# Side-chain swaps in a minibinder against a bacterial GCN5 N-acetyltransferase

Target, a bacterial GCN5 N-acetyltransferase: MEVKLRRAAEKDAEQLAEIYNYSIQHERNATFETELRTAEDRRFWIRNQHKRHPIIVAECEGRILGWASSSPYRTRSCYDGIGEFSIYVHKPFRGKGIGKRLLNELIEECRRIGHWKLLSRIFDFNHESRELCKRCGFREVGIYEKHGQLDGRWIDCVIVEKLLISVD

Starting minibinder, 81 residues: MSDKELKKILKIAFTKIVKASIIAIKKEYPGEEDKMVREMLLKINKSALEIVKEAKTAKEVIKLMKAYPRMMKEYIDKHND

This is the structural model for those sequences.
């Protein structure tokens, strides 16, 4: 299976929505969001994402296997080089190293752009994502206890970060 | 009401909302410390005007009318006061 990593294009919108919606509907382990996304929503998102906040897809023969995205951590200029990332691998394609390839490509893209840090918030029970981040050189900074609610339950979030530059 | 008539009404209404939003963004986020959120929000609004101009059906306008505020809110929420 030959997997190509590239920036997302608007033609990918339907498959990105499908992957995201599967996580919302069936897994409930990666986002507090409960509202499904349409292809049009994802097309608008892809079109308007700033070039400094890449969306990377893993593709094989026209099929999107997963994606990784960055967004601003916060919009104040003092945080300009901090990206917040998300990563989703389509369920049939997990356990094949695609998540690691996506996250490593996102890391290198963000480093090239000039970001000095990537970070994310991971549900504490999402052990697969936590292990993926560890394998890609992220450190677990700490836990926000009862950070939000999903399905009437409080969820703790683990904070992960990776420095992309060596600055004193 | 026909799709063509509904499309025309929705395009006019949404365009007014987006143009008002552009004015509000410049007023609400005038400083250098707001530059990132201002630029991102303005880009979203310019894109929305381009898309609504080219929309061929009322359904396309309605879908844009749902996507636009979600993306606007996302960036506004990331801008701490």

The site centers on a target helix bearing Phe44, Trp45, Arg47 and Asn48, with the acidic Glu35, Glu40 and Asp41 toward one end. Beside it lie a strand and loop carrying Ser71, Pro72 and Thr75. The binder covers both areas with its second and third helices.

All structures and outcomes here are computed rather than measured, with each effect judged by comparing predicted interfaces. Each trial alters the working design, meaning the best variant so far, and is compared with it.

## Trial 1: Binder position 78

The swap is tyrosine in place of Lys78, on helix 3. The lysine hydrogen-bonds to target Ser71 and the Pro72 backbone and forms a salt bridge with Glu84. For binding to the target, the swap is predicted to be harmful, so Lys78 stays. The variant cannot be placed reliably on the target, but the loss of a flexible, charged hydrogen-bond donor is a plausible cause.

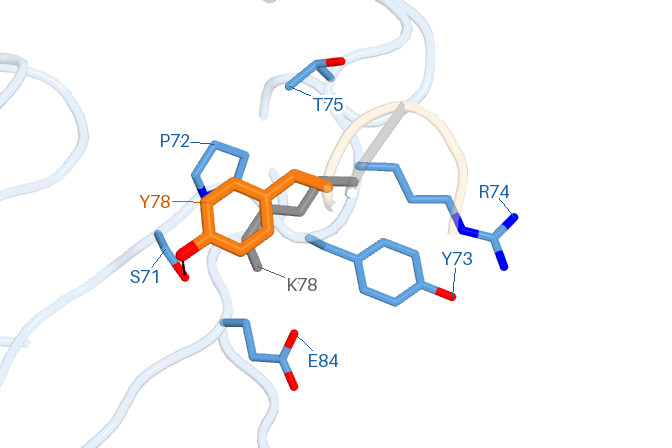
Tyrosine (orange) in place of binder Lys78 (gray), with target residues including Ser71, Pro72 and Glu84 in blue. Dashes in these pictures mark polar contacts in a single prediction; the text follows the consensus of the predictions, so the two can differ.

## Trial 2: Binder positions 47 and 55

This trial puts asparagine in place of Ser47 and leucine in place of Ala55. The serine, on helix 2, hydrogen-bonds to target Asn48, while the alanine sits in a loop without a consistent partner. With both swaps, the binder is predicted to hold the target more firmly, and this becomes the working design.

Asn47 keeps the bond to Asn48, adds one to the backbone of target Arg47, and rests against both residues. Leu55 only grazes target Arg43. Binder Ala48 now meets target Phe44, and binder Glu50 and Glu54 pair with Arg47 and Arg43, although binder Ala67 and Tyr75 lose contacts. The amide's longer reach may seat helix 2 better, but neither swap is tested alone.

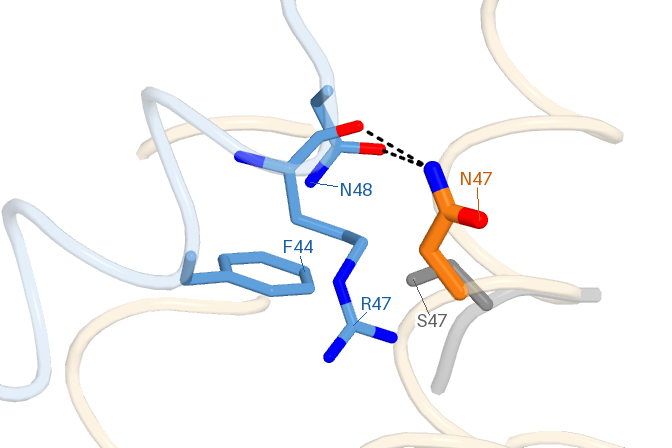
Asparagine in place of binder Ser47, with target Phe44, Arg47 and Asn48.

## Trial 3: Binder position 60

Arginine goes in place of Glu60, a helix 3 residue lying near the like charge of target Glu40. The computed effect on binding is strongly unfavorable, and the swap is dropped. An opposite charge looks attractive here, yet no dependable bound arrangement emerges, so contacts cannot explain the result.

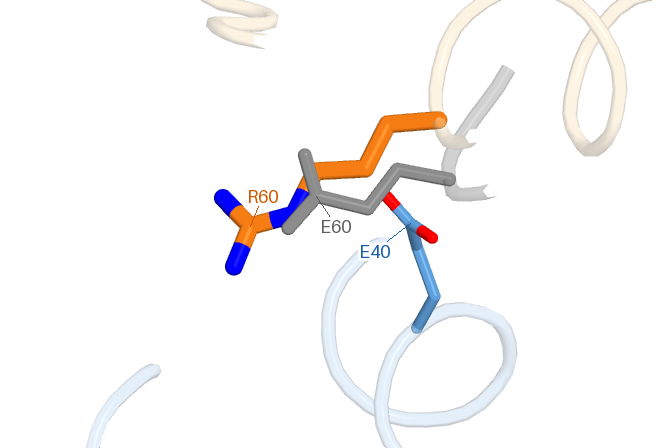
Arginine in place of binder Glu60, with target Glu40.

## Trial 4: Binder position 70

The swap is tryptophan in place of Arg70, which reaches from helix 3 to form salt bridges with target Glu35 and Asp41 while lying against the like-charged Arg37. The predicted verdict is greatly reduced binding, so Arg70 stays. Tryptophan merely brushes target Glu33 and Arg37, and binder Glu54 loses its bridge to Arg43. A neutral ring probably cannot stand in for a positive charge between acidic side chains.

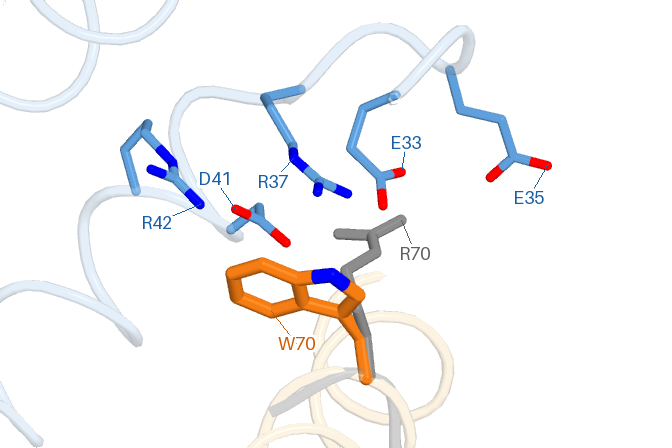
Tryptophan in place of binder Arg70, with target Glu33, Glu35, Arg37 and Asp41.

## Trial 5: Binder position 48

Isoleucine goes in place of Ala48, which sits on helix 2 against target Phe44. For modelled binding, this is very harmful, and alanine is kept. The variant's position on the target is uncertain. A likely explanation is that the space beside the ring fits a methyl group but not a branched side chain.

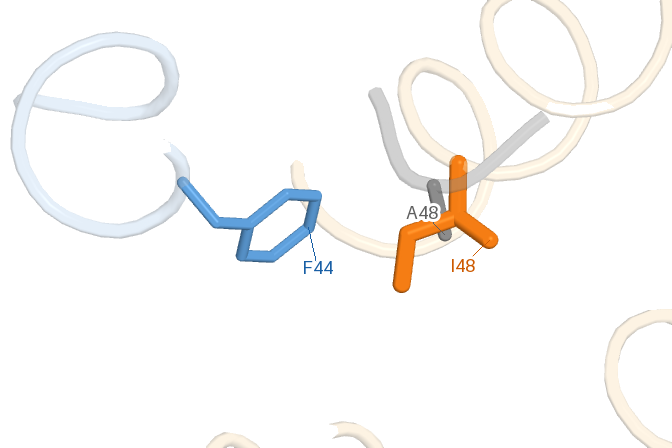
Isoleucine in place of binder Ala48, with target Phe44.

## Trial 6: Binder position 78

This trial puts glutamate in place of Lys78, which still engages target Ser71, Glu84 and the Pro72 backbone. With glutamate, the binder is expected to hold the target far less firmly, so lysine remains. There is no trustworthy model of the new contacts, but glutamate cannot donate lysine's hydrogen bonds and would presumably repel Glu84.

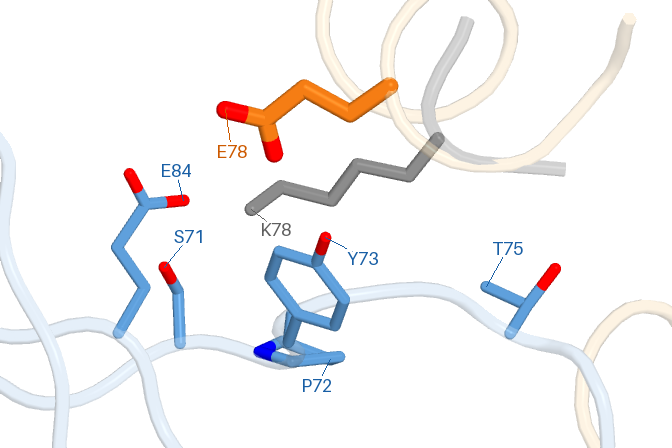
Glutamate in place of binder Lys78, overlaid on the earlier design's pose, with target Ser71, Pro72 and Glu84.

## Trial 7: Binder positions 43 and 54

Helix 2 receives glutamate in place of Lys43 and tryptophan in place of Glu54. The lysine skims target Asn48, Gln49 and His50, while Glu54 bridges to target Arg43 and Arg47. The predicted effect on binding is strongly unfavorable, and neither swap is kept. Glu43 only skims Asn48, and Trp54 finds no lasting partner. The lost salt bridges are a likely cause, though the charge reversal at position 43 may contribute.

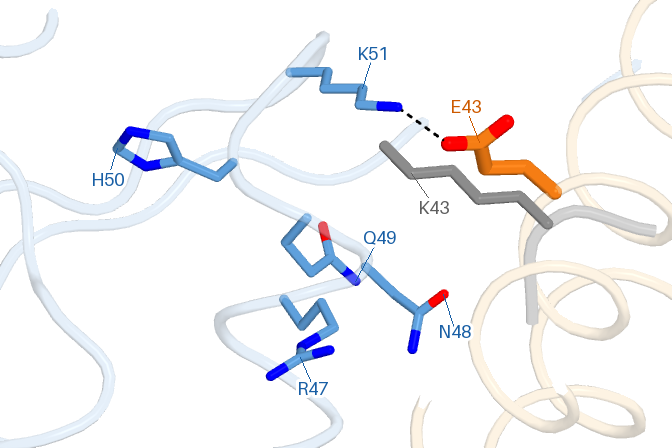
Glutamate in place of binder Lys43, with target Asn48, Gln49 and His50.

## Trial 8: Binder positions 40 and 60

The swaps are tyrosine in place of Met40 and proline in place of Glu60. The methionine, on helix 2, lies against target His50 and Pro72, and the glutamate is near target Glu40. The computed verdict is much weaker binding, and both are discarded. Tyr40 makes no sustained contact, Pro60 hardly reaches Glu40, and binder Lys63 loses its bridge to that residue. The rigid aromatic ring may fit poorly, proline may distort helix 3, or both.

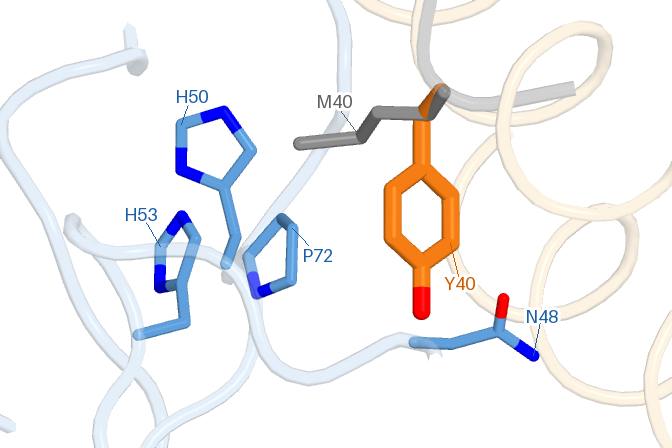
Tyrosine in place of binder Met40, with target His50 and Pro72.

## Trial 9: Binder position 60

Glutamine goes in place of Glu60, the acidic neighbor of target Glu40. For binding to the target, this is predicted to be beneficial, and Gln60 joins the working design. It settles against Glu40, probably because it removes the repulsion while keeping glutamate's size and a polar tip, a gentler change than arginine.

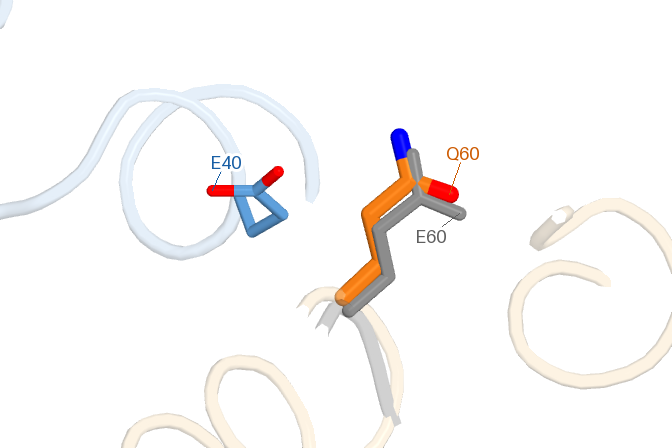
Glutamine in place of binder Glu60, with target Glu40.

## Trial 10: Binder position 60

The swap is methionine in place of Gln60, which rests on target Glu40. With methionine, the modelled binder holds the target less firmly, so glutamine stays. Met60 still touches Glu40. Binder Lys43 gains a hydrogen bond to the target's Gln49 backbone, while binder Asp81 loses its backbone bond to target Arg74. A polar amide seems to suit the neighboring carboxylate better than a nonpolar chain does.

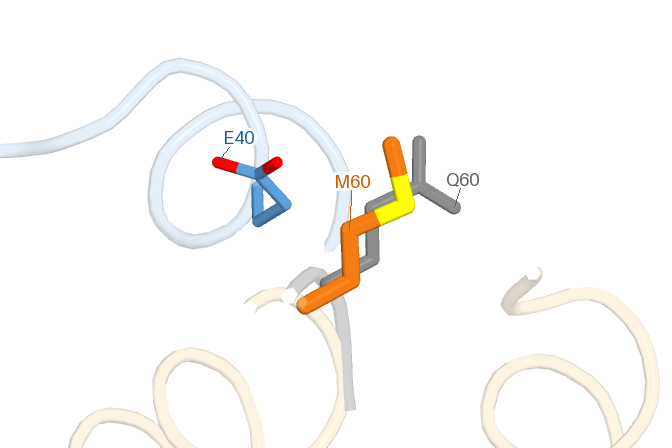
Methionine in place of binder Gln60, with target Glu40.

## Trial 11: Binder positions 36 and 51

Helix 2 takes arginine in place of Met36 and tryptophan in place of Ile51. The methionine touches target Pro72 and Thr75, and the isoleucine covers target Phe44 and Arg47. The expected effect on binding is strongly unfavorable, and the pair is dropped.

Arg36 keeps Thr75 and bridges to target Asp80, but approaches the positive Arg52. Trp51 lies on target Arg43 and Arg47, away from Phe44, and binder Glu50 loses its salt bridge. Either charge repulsion or poorer packing around Phe44 could outweigh the new bridge.

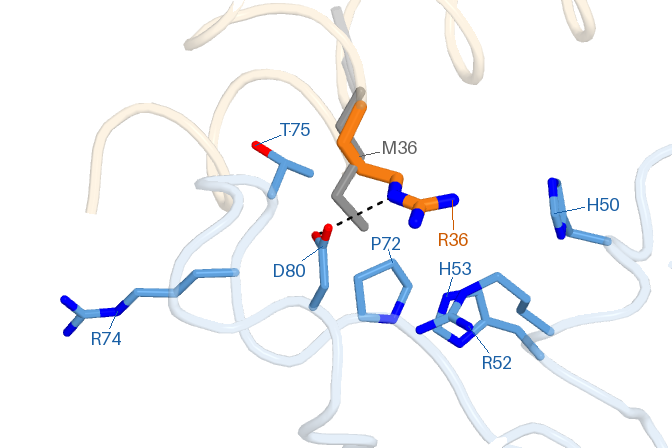
Arginine in place of binder Met36, with target Arg52, Pro72, Thr75 and Asp80.

## Trial 12: Binder position 78

Tyrosine goes in place of Lys78 in the current working design, where the lysine bonds to target Ser71 and the Pro72 backbone without bridging to Glu84. The predicted verdict is reduced binding, and lysine is retained. Tyr78 bonds to Ser71 and leans on Ser71 and Pro72, but lacks the backbone hydrogen bond. That bond may be worth more than the added packing.

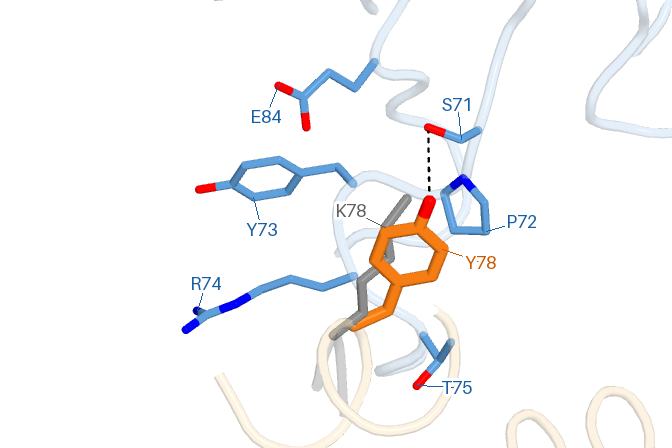
Tyrosine in place of binder Lys78, with target Ser71, Pro72 and Glu84.

## Trial 13: Binder position 63

The swap is aspartate in place of Lys63, on helix 3. The lysine touches target Thr38 and forms a salt bridge with Glu40. For computed binding, the change is beneficial, and Asp63 enters the working design. It touches both residues but gives up the bridge, so the contacts do not explain the gain.

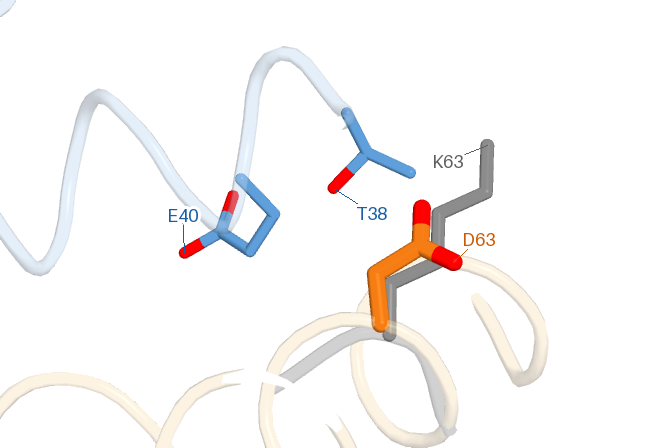
Aspartate in place of binder Lys63, with target Thr38 and Glu40.

## Trial 14: Binder position 36

Leucine goes in place of Met36, which now contacts only target Thr75. With leucine, the binder is predicted to hold the target about as firmly, and the working design keeps methionine. Leu36 makes the same contact, suggesting that either medium-sized nonpolar side chain serves.

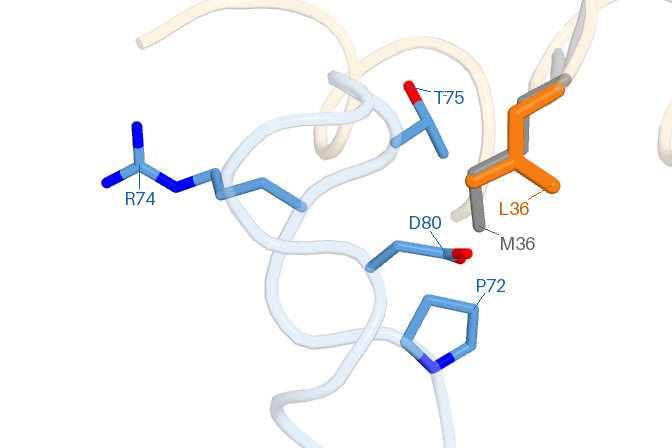
Leucine in place of binder Met36, with target Pro72 and Thr75.

## Trial 15: Binder position 44

This trial puts lysine in place of Ile44, a helix 2 residue resting on target Phe44. The modelled effect on binding is unfavorable, so isoleucine stays. Lys44 meets target Asn48 instead. Nearby contacts shift, with binder Val37 leaving target Thr75 and binder Met40 moving from target Pro72 to His50. The loss of nonpolar cover for Phe44 is the probable cost.

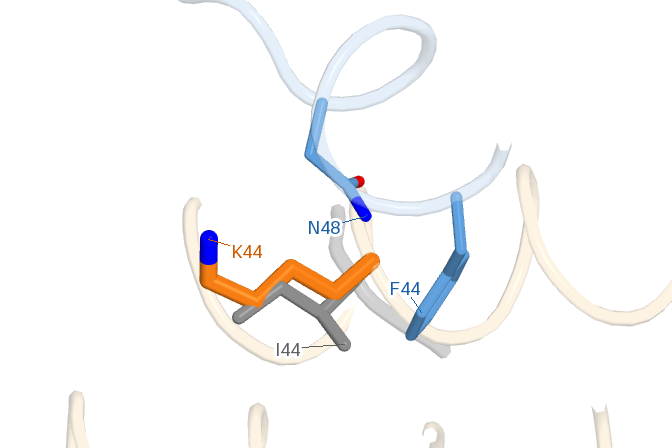
Lysine in place of binder Ile44, with target Phe44 and Asn48.

## Trial 16: Binder positions 36 and 55

The swaps are histidine in place of Met36, which touches target Thr75, and arginine in place of Leu55, which grazes target Glu40 and Arg43. The predicted verdict is reduced binding, and neither is carried forward. His36 keeps the Thr75 contact and Arg55 bridges to Glu40. However, binder Asn47 loses its bond to the target's Arg47 backbone, and binder Glu54 parts from Arg43. These losses may outweigh the new bridge, though they cannot be assigned to one swap.

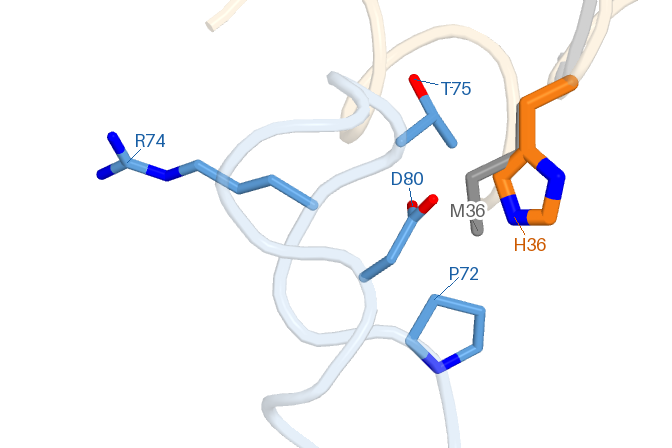
Histidine in place of binder Met36, with target Pro72 and Thr75.

## Trial 17: Binder positions 54 and 81

Glutamine goes in place of Glu54 and tyrosine in place of the terminal Asp81. The glutamate pairs with target Arg43 and Arg47 near the like-charged Glu10, while the aspartate lies against target Arg74 and bonds to it through the binder backbone. For binding to the target, the pair is predicted to be harmful and is not kept. Gln54 has no persistent contact, and Tyr81 retains only the backbone bond. As in trial 7, the lost salt bridges are a plausible cause that is not tested alone.

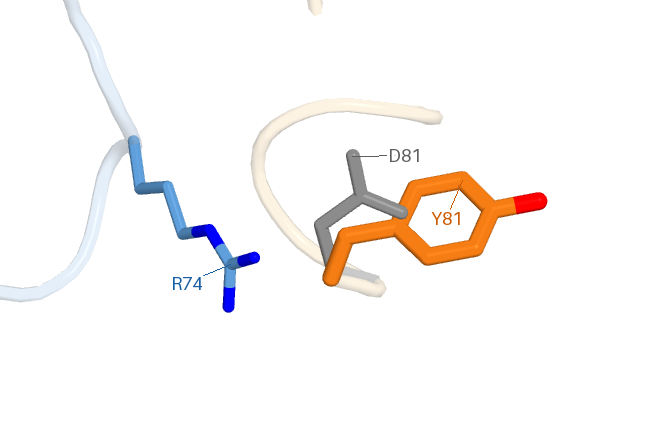
Tyrosine in place of binder Asp81, with target Arg74.

## The best design

The working design from trial 13 ranks highest: MSDKELKKILKIAFTKIVKASIIAIKKEYPGEEDKMVREMLLKINKNALEIVKELKTAKQVIDLMKAYPRMMKEYIDKHND

It carries Asn47, Leu55, Gln60 and Asp63. Its predicted binding is far better than that of the start, and its interface is modelled with confidence.

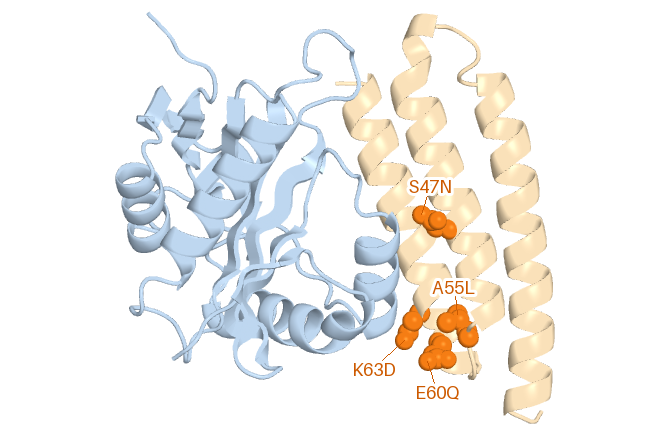
The final complex, with the target pale blue, the binder pale orange and side chains that differ from the start as orange spheres.

## What this target wants from a binder

The predictions favor a close-fitting nonpolar surface around target Phe44, supplied by binder Ile44, Ala48, Ile51, Leu64, Tyr68 and Met71. Position 48 does better small, and position 44 nonpolar. Binder Met36, Val37, Met40 and Tyr75 cover target Pro72 and Thr75, with leucine an acceptable alternative at 36.

Around this core, they favor binder Arg70 between target Glu35 and Asp41, and binder Lys78 donating hydrogen bonds to target Ser71 and Pro72. Paired swaps also support binder Asn47, introduced with Leu55, against target Arg47 and Asn48, and an acid at binder position 54 facing target Arg43 and Arg47. Near target Glu40, the preferred binder residues are a neutral amide at 60 and aspartate at 63.

The predictions argue against replacing Arg70 or Lys78 with aromatic rings, reversing the charge at 78, or crowding Phe44. They also discourage choosing residues by charge pairing alone, since variants with a positive side chain at 55, 60 or 63 rank below their counterparts despite the nearby target Glu40.